Designing a minibinder against Mycobacterium xenopi DNA gyrase subunit A

Our target is a segment of DNA gyrase subunit A from Mycobacterium xenopi.

Target sequence: CITGDALVALPEGESVRIADIVPGARPNSDNAIDLKVLDRHGNPVLADRLFHSGEHPVYTVRTVEGLRVTGTANHPLLCLVDVAGVPTLLWKLIDEIKPGDYAVIQRSAFSVDCAGFARGKPEFAPTTYTVGVPGLVRFLEAHHRDPDAQAIADELTDGRFYYAKVASVTDAGVQPVYSLRVDTADHAFITNGFVSHN

Starting minibinder, 72 residues: MPRRDYILRNLDRLFRRLFERLKELGPDSPEGEEYMRRFFRRLDLSERSINFYIRYFREKFRRGDFDFFLPR

Computed backbone of the complex, before any changes:
Amino acid sequence: CITGDALVALPEGESVRIADIVPGARPNSDNAIDLKVLDRHGNPVLADRLFHSGEHPVYTVRTVEGLRVTGTANHPLLCLVDVAGVPTLLWKLIDEIKPGDYAVIQRSAFSVDCAGFARGKPEFAPTTYTVGVPGLVRFLEAHHRDPDAQAIADELTDGRFYYAKVASVTDAGVQPVYSLRVDTADHAFITNGFVSHN
Amino acid sequence: MPRRDYILRNLDRLFRRLFERLKELGPDSPEGEEYMRRFFRRLDLSERSINFYIRYFREKFRRGDFDFFLPR
Repeated sequence: CITGDALVALPEGESVRIADIVPGARPNSDNAIDLKVLDRHGNPVLADRLFHSGEHPVYTVRTVEGLRVTGTANHPLLCLVDVAGVPTLLWKLIDEIKPGDYAVIQRSAFSVDCAGFARGKPEFAPTTYTVGVPGLVRFLEAHHRDPDAQAIADELTDGRFYYAKVASVTDAGVQPVYSLRVDTADHAFITNGFVSHN
Repeated sequence: MPRRDYILRNLDRLFRRLFERLKELGPDSPEGEEYMRRFFRRLDLSERSINFYIRYFREKFRRGDFDFFLPR
């Protein structure tokens, strides 16, 4: 679950605070909704539930660039993880995320309202994201004869992802938290540019 | 039904468990391959990525390269 100030990416460059999707949602409630949100690839998908999970301890994941998201210890974020020299997209719970980890940022879902995006870094502008994938060159050099290695590389370099280095994970007290149910097999939606799992 | 919270909670411990199970089952056995496929499917990987990881872990086993299974 994530805090109410998180911006959920919507189609056509729009966003909404997750707390504002069902204004006045009661704590510990499950609310039917009909909202198109963006998935990890920036494609419109249906969110059909909004959960208000009441107050819980939360932690802020902050990147070197100043991007941040605040959520419960068990909230999954998409990360780029080195699995024995193979760069892999994996869900990590916030309490498993450490400084030096790489969080996945969905560039096409990023809005000007996302905290820290406009820190004067041209590589973070939606039209100029060209940052390389950590470890990918070494991966391709080591596995150039495997026919699936290029397919993995293509998934990581499709131009829609930016891999942001985590600077800190800090206690953010007790706050009201929310979640969405996304009607897809992937169960992903975008919060402050981070890829969240419902 | 998969318990997604459980799988994501302790990634390092899950990979260590994968290694230990593959030592018992053998990475080339039908049982070892099925265990790896179930493991990687729970990580939301594509079938092409799963096929790559199965070959990759078999290579790691043959070479004795298990450093990524060590605890943090």

The target site includes the strands and turn from Val81 to Leu93, with Pro76, Glu96 and His197 nearby, and a mostly helical stretch from Phe139 to Glu155. Every structure and binding effect here is computed rather than measured. Each mutant is made from, and compared with, the best design so far, which we call the working design. We begin with a binder that has no reliable placement on the target.

Would R48Q + Y53N help or hurt the interaction with the target? Prediction: Hurt. The binder's third helix gives up a positive charge and an aromatic ring for two neutral amides. Neither design docks convincingly, so contacts cannot tell us which loss matters.

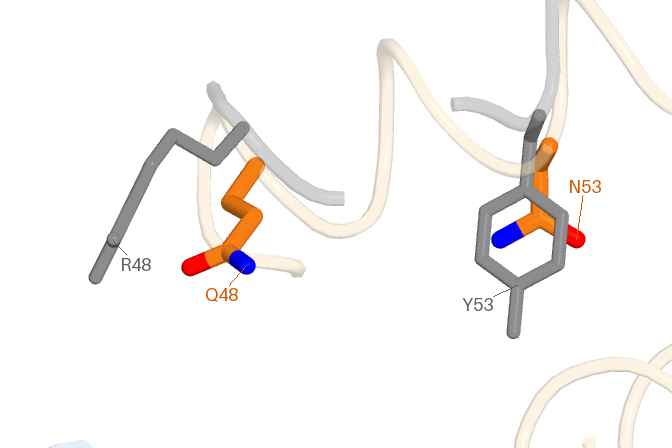
R48Q + Y53N, with the old binder overlaid on the new pose; old side chains are gray, new ones orange and target residues blue, though none is close enough to appear here. Here and below, any dashes link polar atoms that lie close in one sampled model; the discussion ignores those that don't recur across predictions.

Sort L11P + E59D into one of three bins: stronger binder, weaker binder, or no change. Prediction: No change. Proline removes a backbone hydrogen-bond donor in the first helix, and aspartate shortens an acidic side chain in the third. With placement still uncertain, this says little about either position.

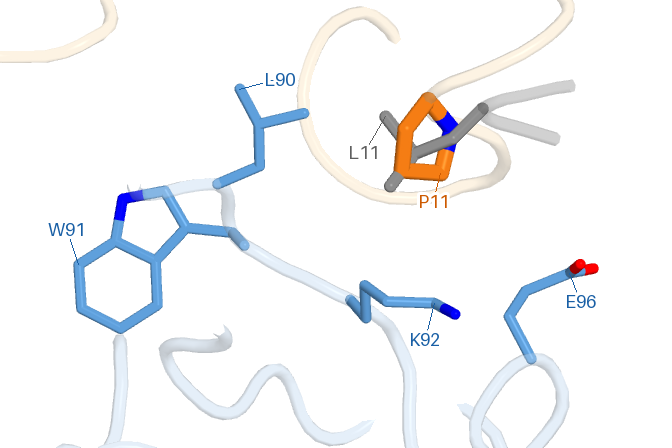
L11P, with target Leu90, Trp91, Lys92 and Glu96.

Can you tell me whether L8V improves or worsens binding to the target? Prediction: Neither; it looks neutral. This residue in the binder's N-terminal loop becomes smaller but stays hydrophobic, and no dependable pose emerges.

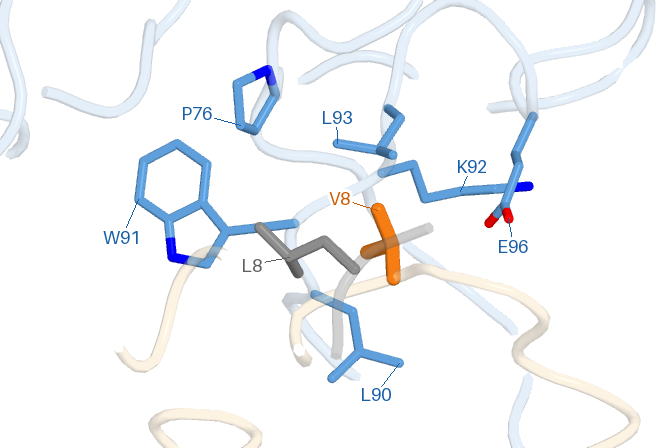
L8V, with target residues including Pro76, Trp91 and Leu93.

Tell me whether L45F affects how the binder binds the target. Prediction: It doesn't appear to. An aromatic ring replaces leucine in the loop before the third helix, and the binding mode remains unresolved.

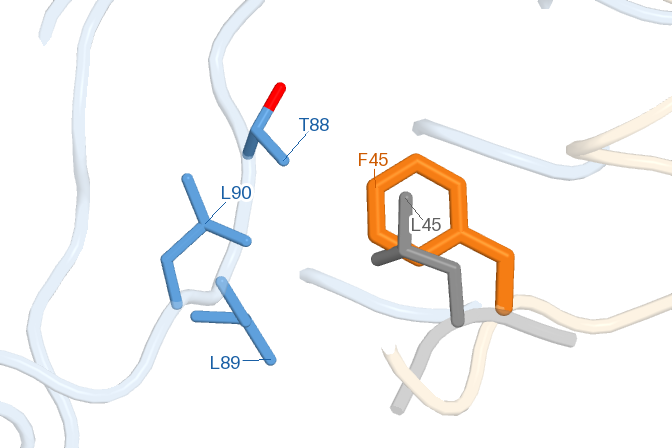
L45F, with target Thr88, Leu89 and Leu90.

Would F52Y help or hurt the interaction? Prediction: Hurt. The only addition is a hydroxyl on a ring in the third helix. Burying a hydroxyl without a partner is costly, which may be the reason, but we have no trustworthy contacts to check.

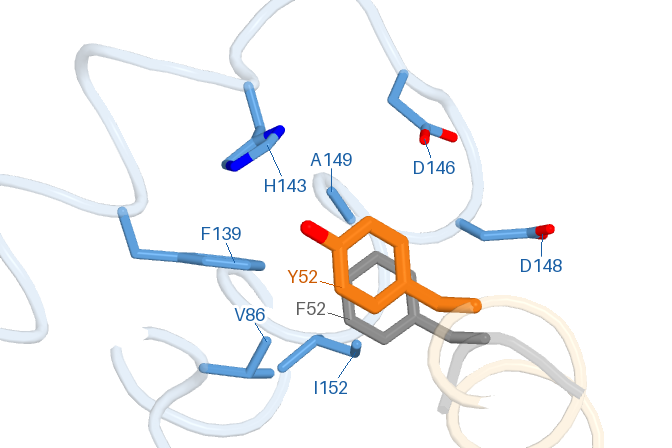
F52Y, with target residues including Val86, Phe139, His143 and Ile152.

Where does L8F + L45Y belong: stronger binder, weaker binder, or no change? Prediction: Probably a weaker binder. Two loop leucines become bulkier aromatics. Without a settled pose, we cannot trace the likely loss to either one.

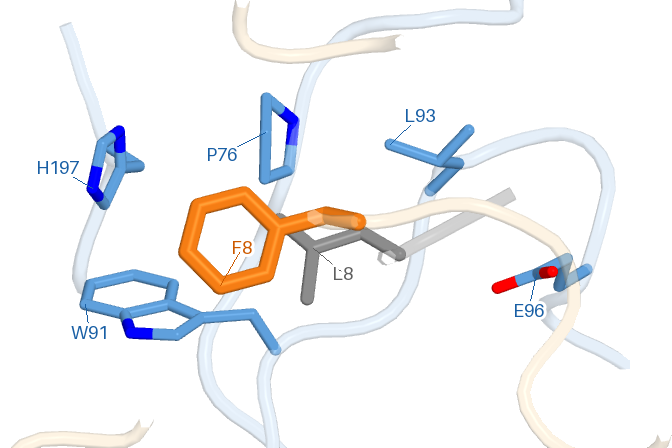
L8F, with target Pro76, Trp91, Leu93, Glu96 and His197.

Does F52Q + Y53W improve or worsen binding? Prediction: Worsens it. In the third helix, one ring gives way to a polar amide while its neighbor grows. Losing Phe52 may matter, as F52Y suggests, but the substitutions come together and the docking remains uncertain.

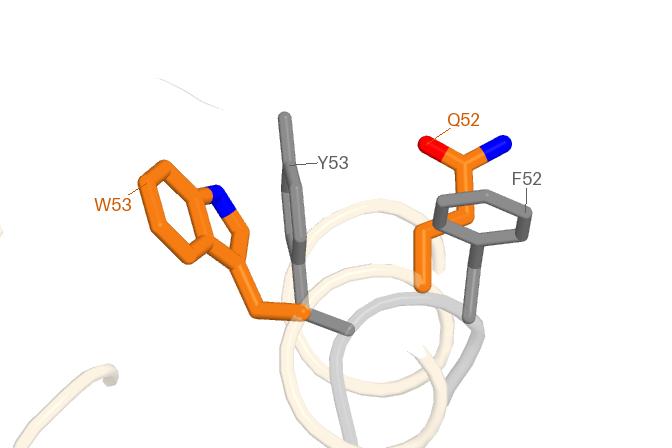
F52Q + Y53W, with the old binder overlaid on the new pose and no target residue near enough to draw.

Does Y56Q affect how the binder binds? Prediction: It doesn't appear to. Another ring in the third helix becomes an amide, again with no reliable interface to inspect. The starting sequence is still our working design.

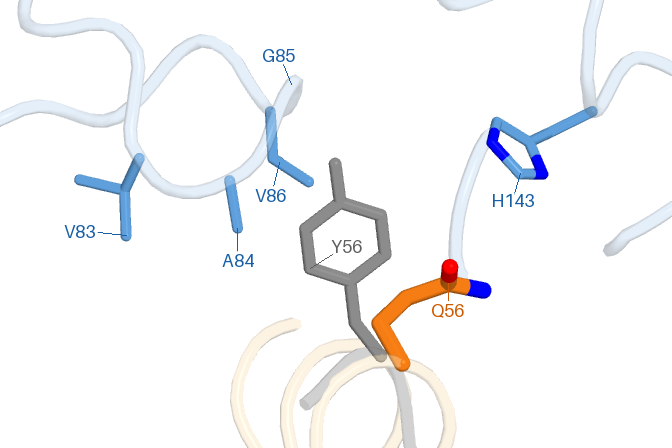
Y56Q, with target Val83, Ala84, Gly85, Val86 and His143.

Would R4D + Y53F help or hurt? Prediction: Help, by a large margin. The binder now takes a defined pose, with Phe53 in its third helix resting against target Val83, Val86 and Thr88. Asp4, in its N-terminal loop, makes no lasting contact. Dropping the tyrosine hydroxyl plausibly suits that largely nonpolar patch, though we cannot separate this from the charge reversal at position 4. Both substitutions enter the working design.

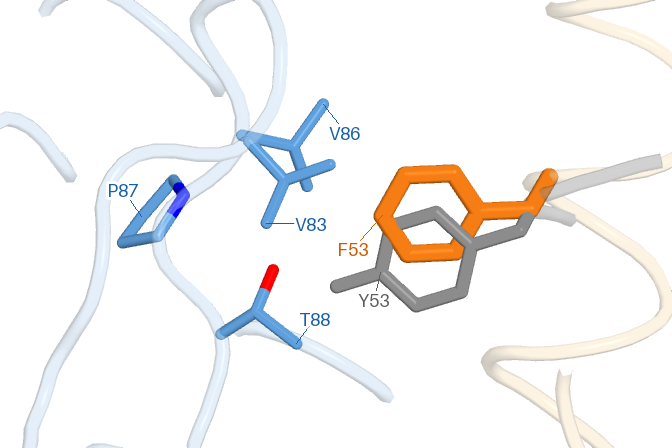
Y53F, with target Val83, Val86, Pro87 and Thr88.

Sort D5W + D44I: stronger binder, weaker binder, or no change? Prediction: Weaker binder. Both are loop positions. Where Asp5 has no steady partner, Trp5 meets target Pro76, Leu93, His197 and Asn198 and hydrogen-bonds to His197. Ile44 touches target Thr88 and removes a like-charge pairing with Asp186, but gives up Asp44's hydrogen bond to target Trp91.

The pose also shifts. Binder Arg3 and Leu8 gain contacts, while Leu43 and Leu45 leave target Leu90 and Thr88. The new packing apparently fails to repay what is displaced.

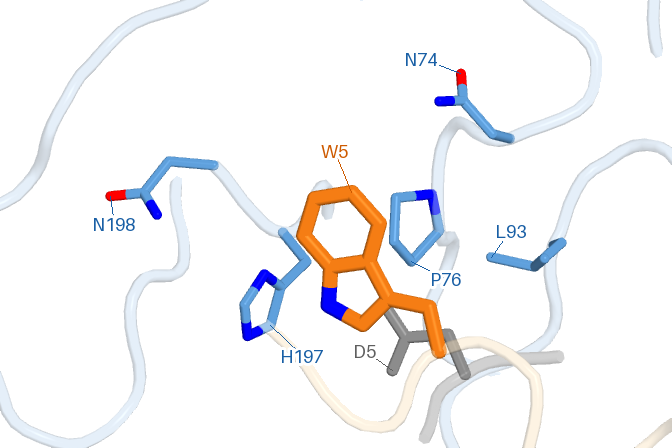
D5W, with target Asn74, Pro76, Leu93, His197 and Asn198.

Can you tell me whether L45M + R72F improves or worsens binding? Prediction: Probably worsens it. Leu45 sits against target Thr88, which the more flexible methionine only grazes. At the binder's C terminus, Phe72 loses Arg72's faint contact with target Val81 and Asp82. Binder Met1 and Arg3 gain hydrogen bonds, but Leu8 leaves target Trp91, so looser packing may be responsible.

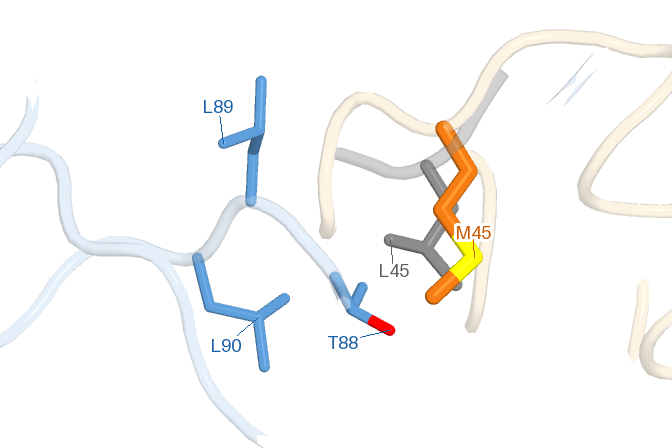
L45M, with target Thr88, Leu89 and Leu90.

Tell me whether R9E affects how the binder binds. Prediction: It seems to: binding improves. In the N-terminal loop, Arg9 only brushes target Glu96, and Glu9 only brushes Leu93 and Glu96. These contacts do not explain the gain, especially with one acid now near another. The benefit may be indirect: binder Ile7 settles onto target Pro76, Trp91 and His197 as Leu8 leaves Trp91, and binder Asp44 is no longer close to target Asp186. We carry R9E forward.

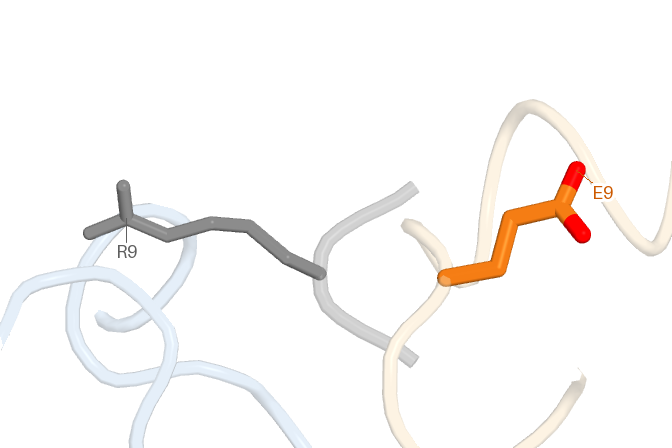
R9E, with the old binder overlaid on the new pose and no target residue near enough to draw.

Would S46D help or hurt the interaction? Prediction: Neither, really. Ser46, just before the third helix, hydrogen-bonds to target Glu155, whereas aspartate puts a like charge there. Binder Ile7 also loses its packing, but Arg3 and Tyr6 gain hydrogen bonds to target Asn198 and His197, which may compensate. We keep Ser46.

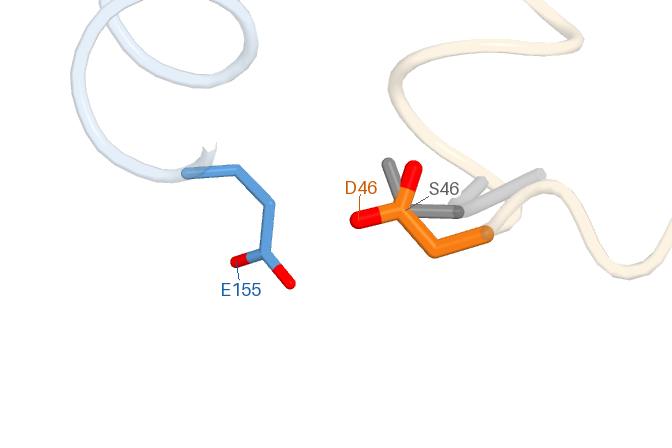
S46D, with target Glu155.

Which bin takes D5R + L8P: stronger binder, weaker binder, or no change? Prediction: A slightly stronger binder. Position 5 has no steady contact before or after. Leu8 touches only target Pro76, while Pro8 also reaches Trp91 and His197, taking over the patch from binder Ile7. The backbone of binder Tyr6 gains a hydrogen bond to His197. Proline may stiffen the loop while fitting against these rings, though its effect is not isolated. Both substitutions join the working design.

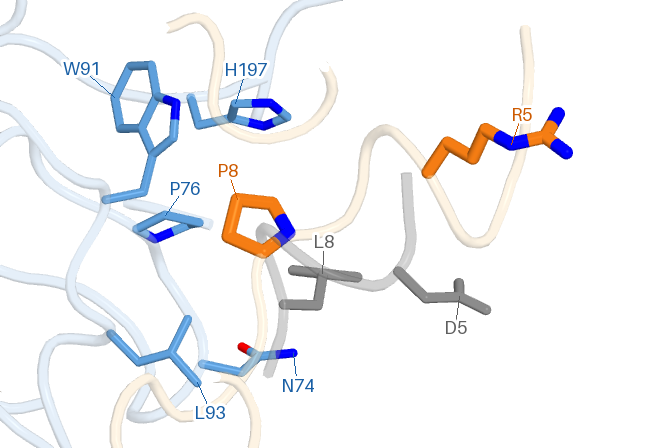
D5R + L8P, with target Asn74, Pro76, Trp91, Leu93 and His197.

Does I7L + E9D improve or worsen binding? Prediction: Neither; it looks neutral. Leu7 skims target His197 and Asn198 where Ile7 has no steady contact, and Asp9 keeps Glu9's light touch on target Leu93 and Glu96. Binder Tyr6 loses its backbone hydrogen bond, while Pro2 and Asp44 gain contacts. The changes seem to balance, and the working design stays.

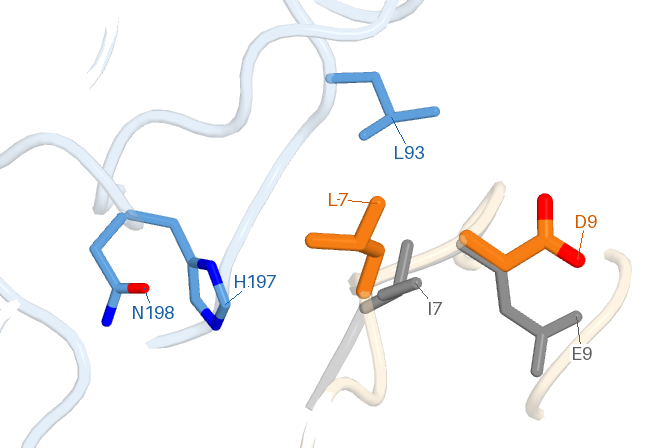
I7L + E9D, with target Leu93, His197 and Asn198.

Does E9V + F52V affect how the binder binds? Prediction: It seems to: binding weakens greatly. The mutant can no longer be placed reliably. In the working design, Phe52 nestles among target Val86, Phe139, His143, Asp146 and Ile152, and valine is probably too small to fill that space. Glu9 makes only glancing contacts, but position 9 has mattered on its own, so either substitution may contribute. We keep neither.

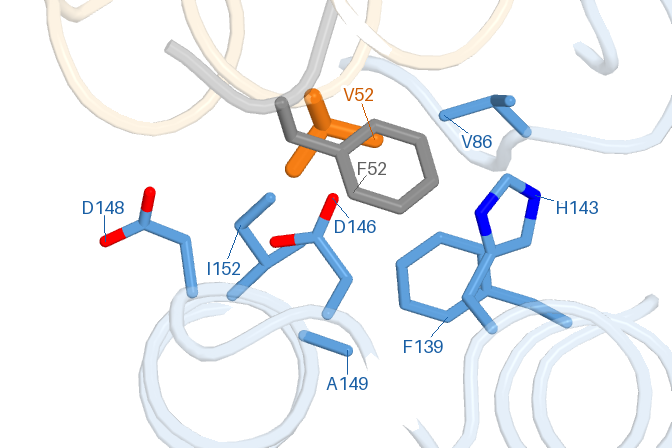
F52V, with target residues including Val86, Phe139, His143, Asp146 and Ile152.

The best design overall carries R4D + D5R + L8P + R9E + Y53F. It is predicted to bind far better than the start, with moderate confidence in the modelled interface.

Final sequence: MPRDRYIPENLDRLFRRLFERLKELGPDSPEGEEYMRRFFRRLDLSERSINFFIRYFREKFRRGDFDFFLPR

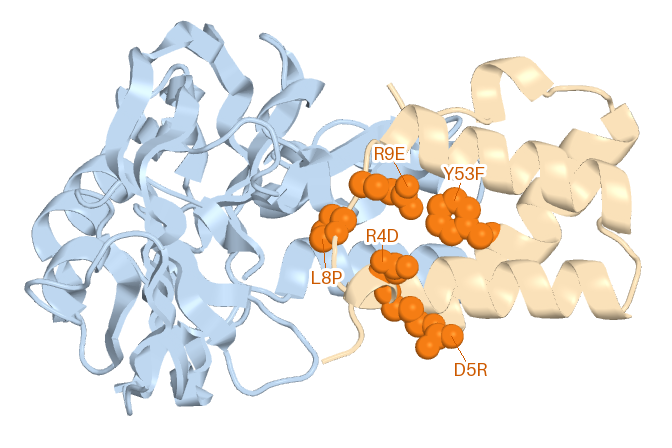
The final complex, with the target pale blue, the binder pale orange and side chains that differ from the start as orange spheres.

So what does this target want from a binder? The predictions favor an aromatic face on the third helix: Phe52 between target Val86 and the helical stretch, Phe53 on target Val83, Val86 and Thr88, and Tyr56 against target Ala84, Val86 and His143. Binder Leu11, Phe15 and Leu43 extend the nonpolar surface over target Leu90, and Leu45 covers Thr88. In the N-terminal loop, a compact Pro8 fits against target Pro76, Trp91 and His197, and an acid is favored over arginine at position 9.

Polar contacts border this core in the model, though most are not tested individually. Binder Arg48 forms a salt bridge with target Asp148, Arg55 with Asp146 and Asp148, and Asp44 with Arg40. Binder Ser46 and Ser49 hydrogen-bond to target Glu155, and Asn10 to Glu96.

The predictions argue against replacing Phe52, since every mutant that does so fares worse, and they lean against polar or larger side chains at 53. They offer no gain from replacing Leu45, and they disfavor new hydrophobic contacts in the loops that come at the expense of existing packing on the target's strands.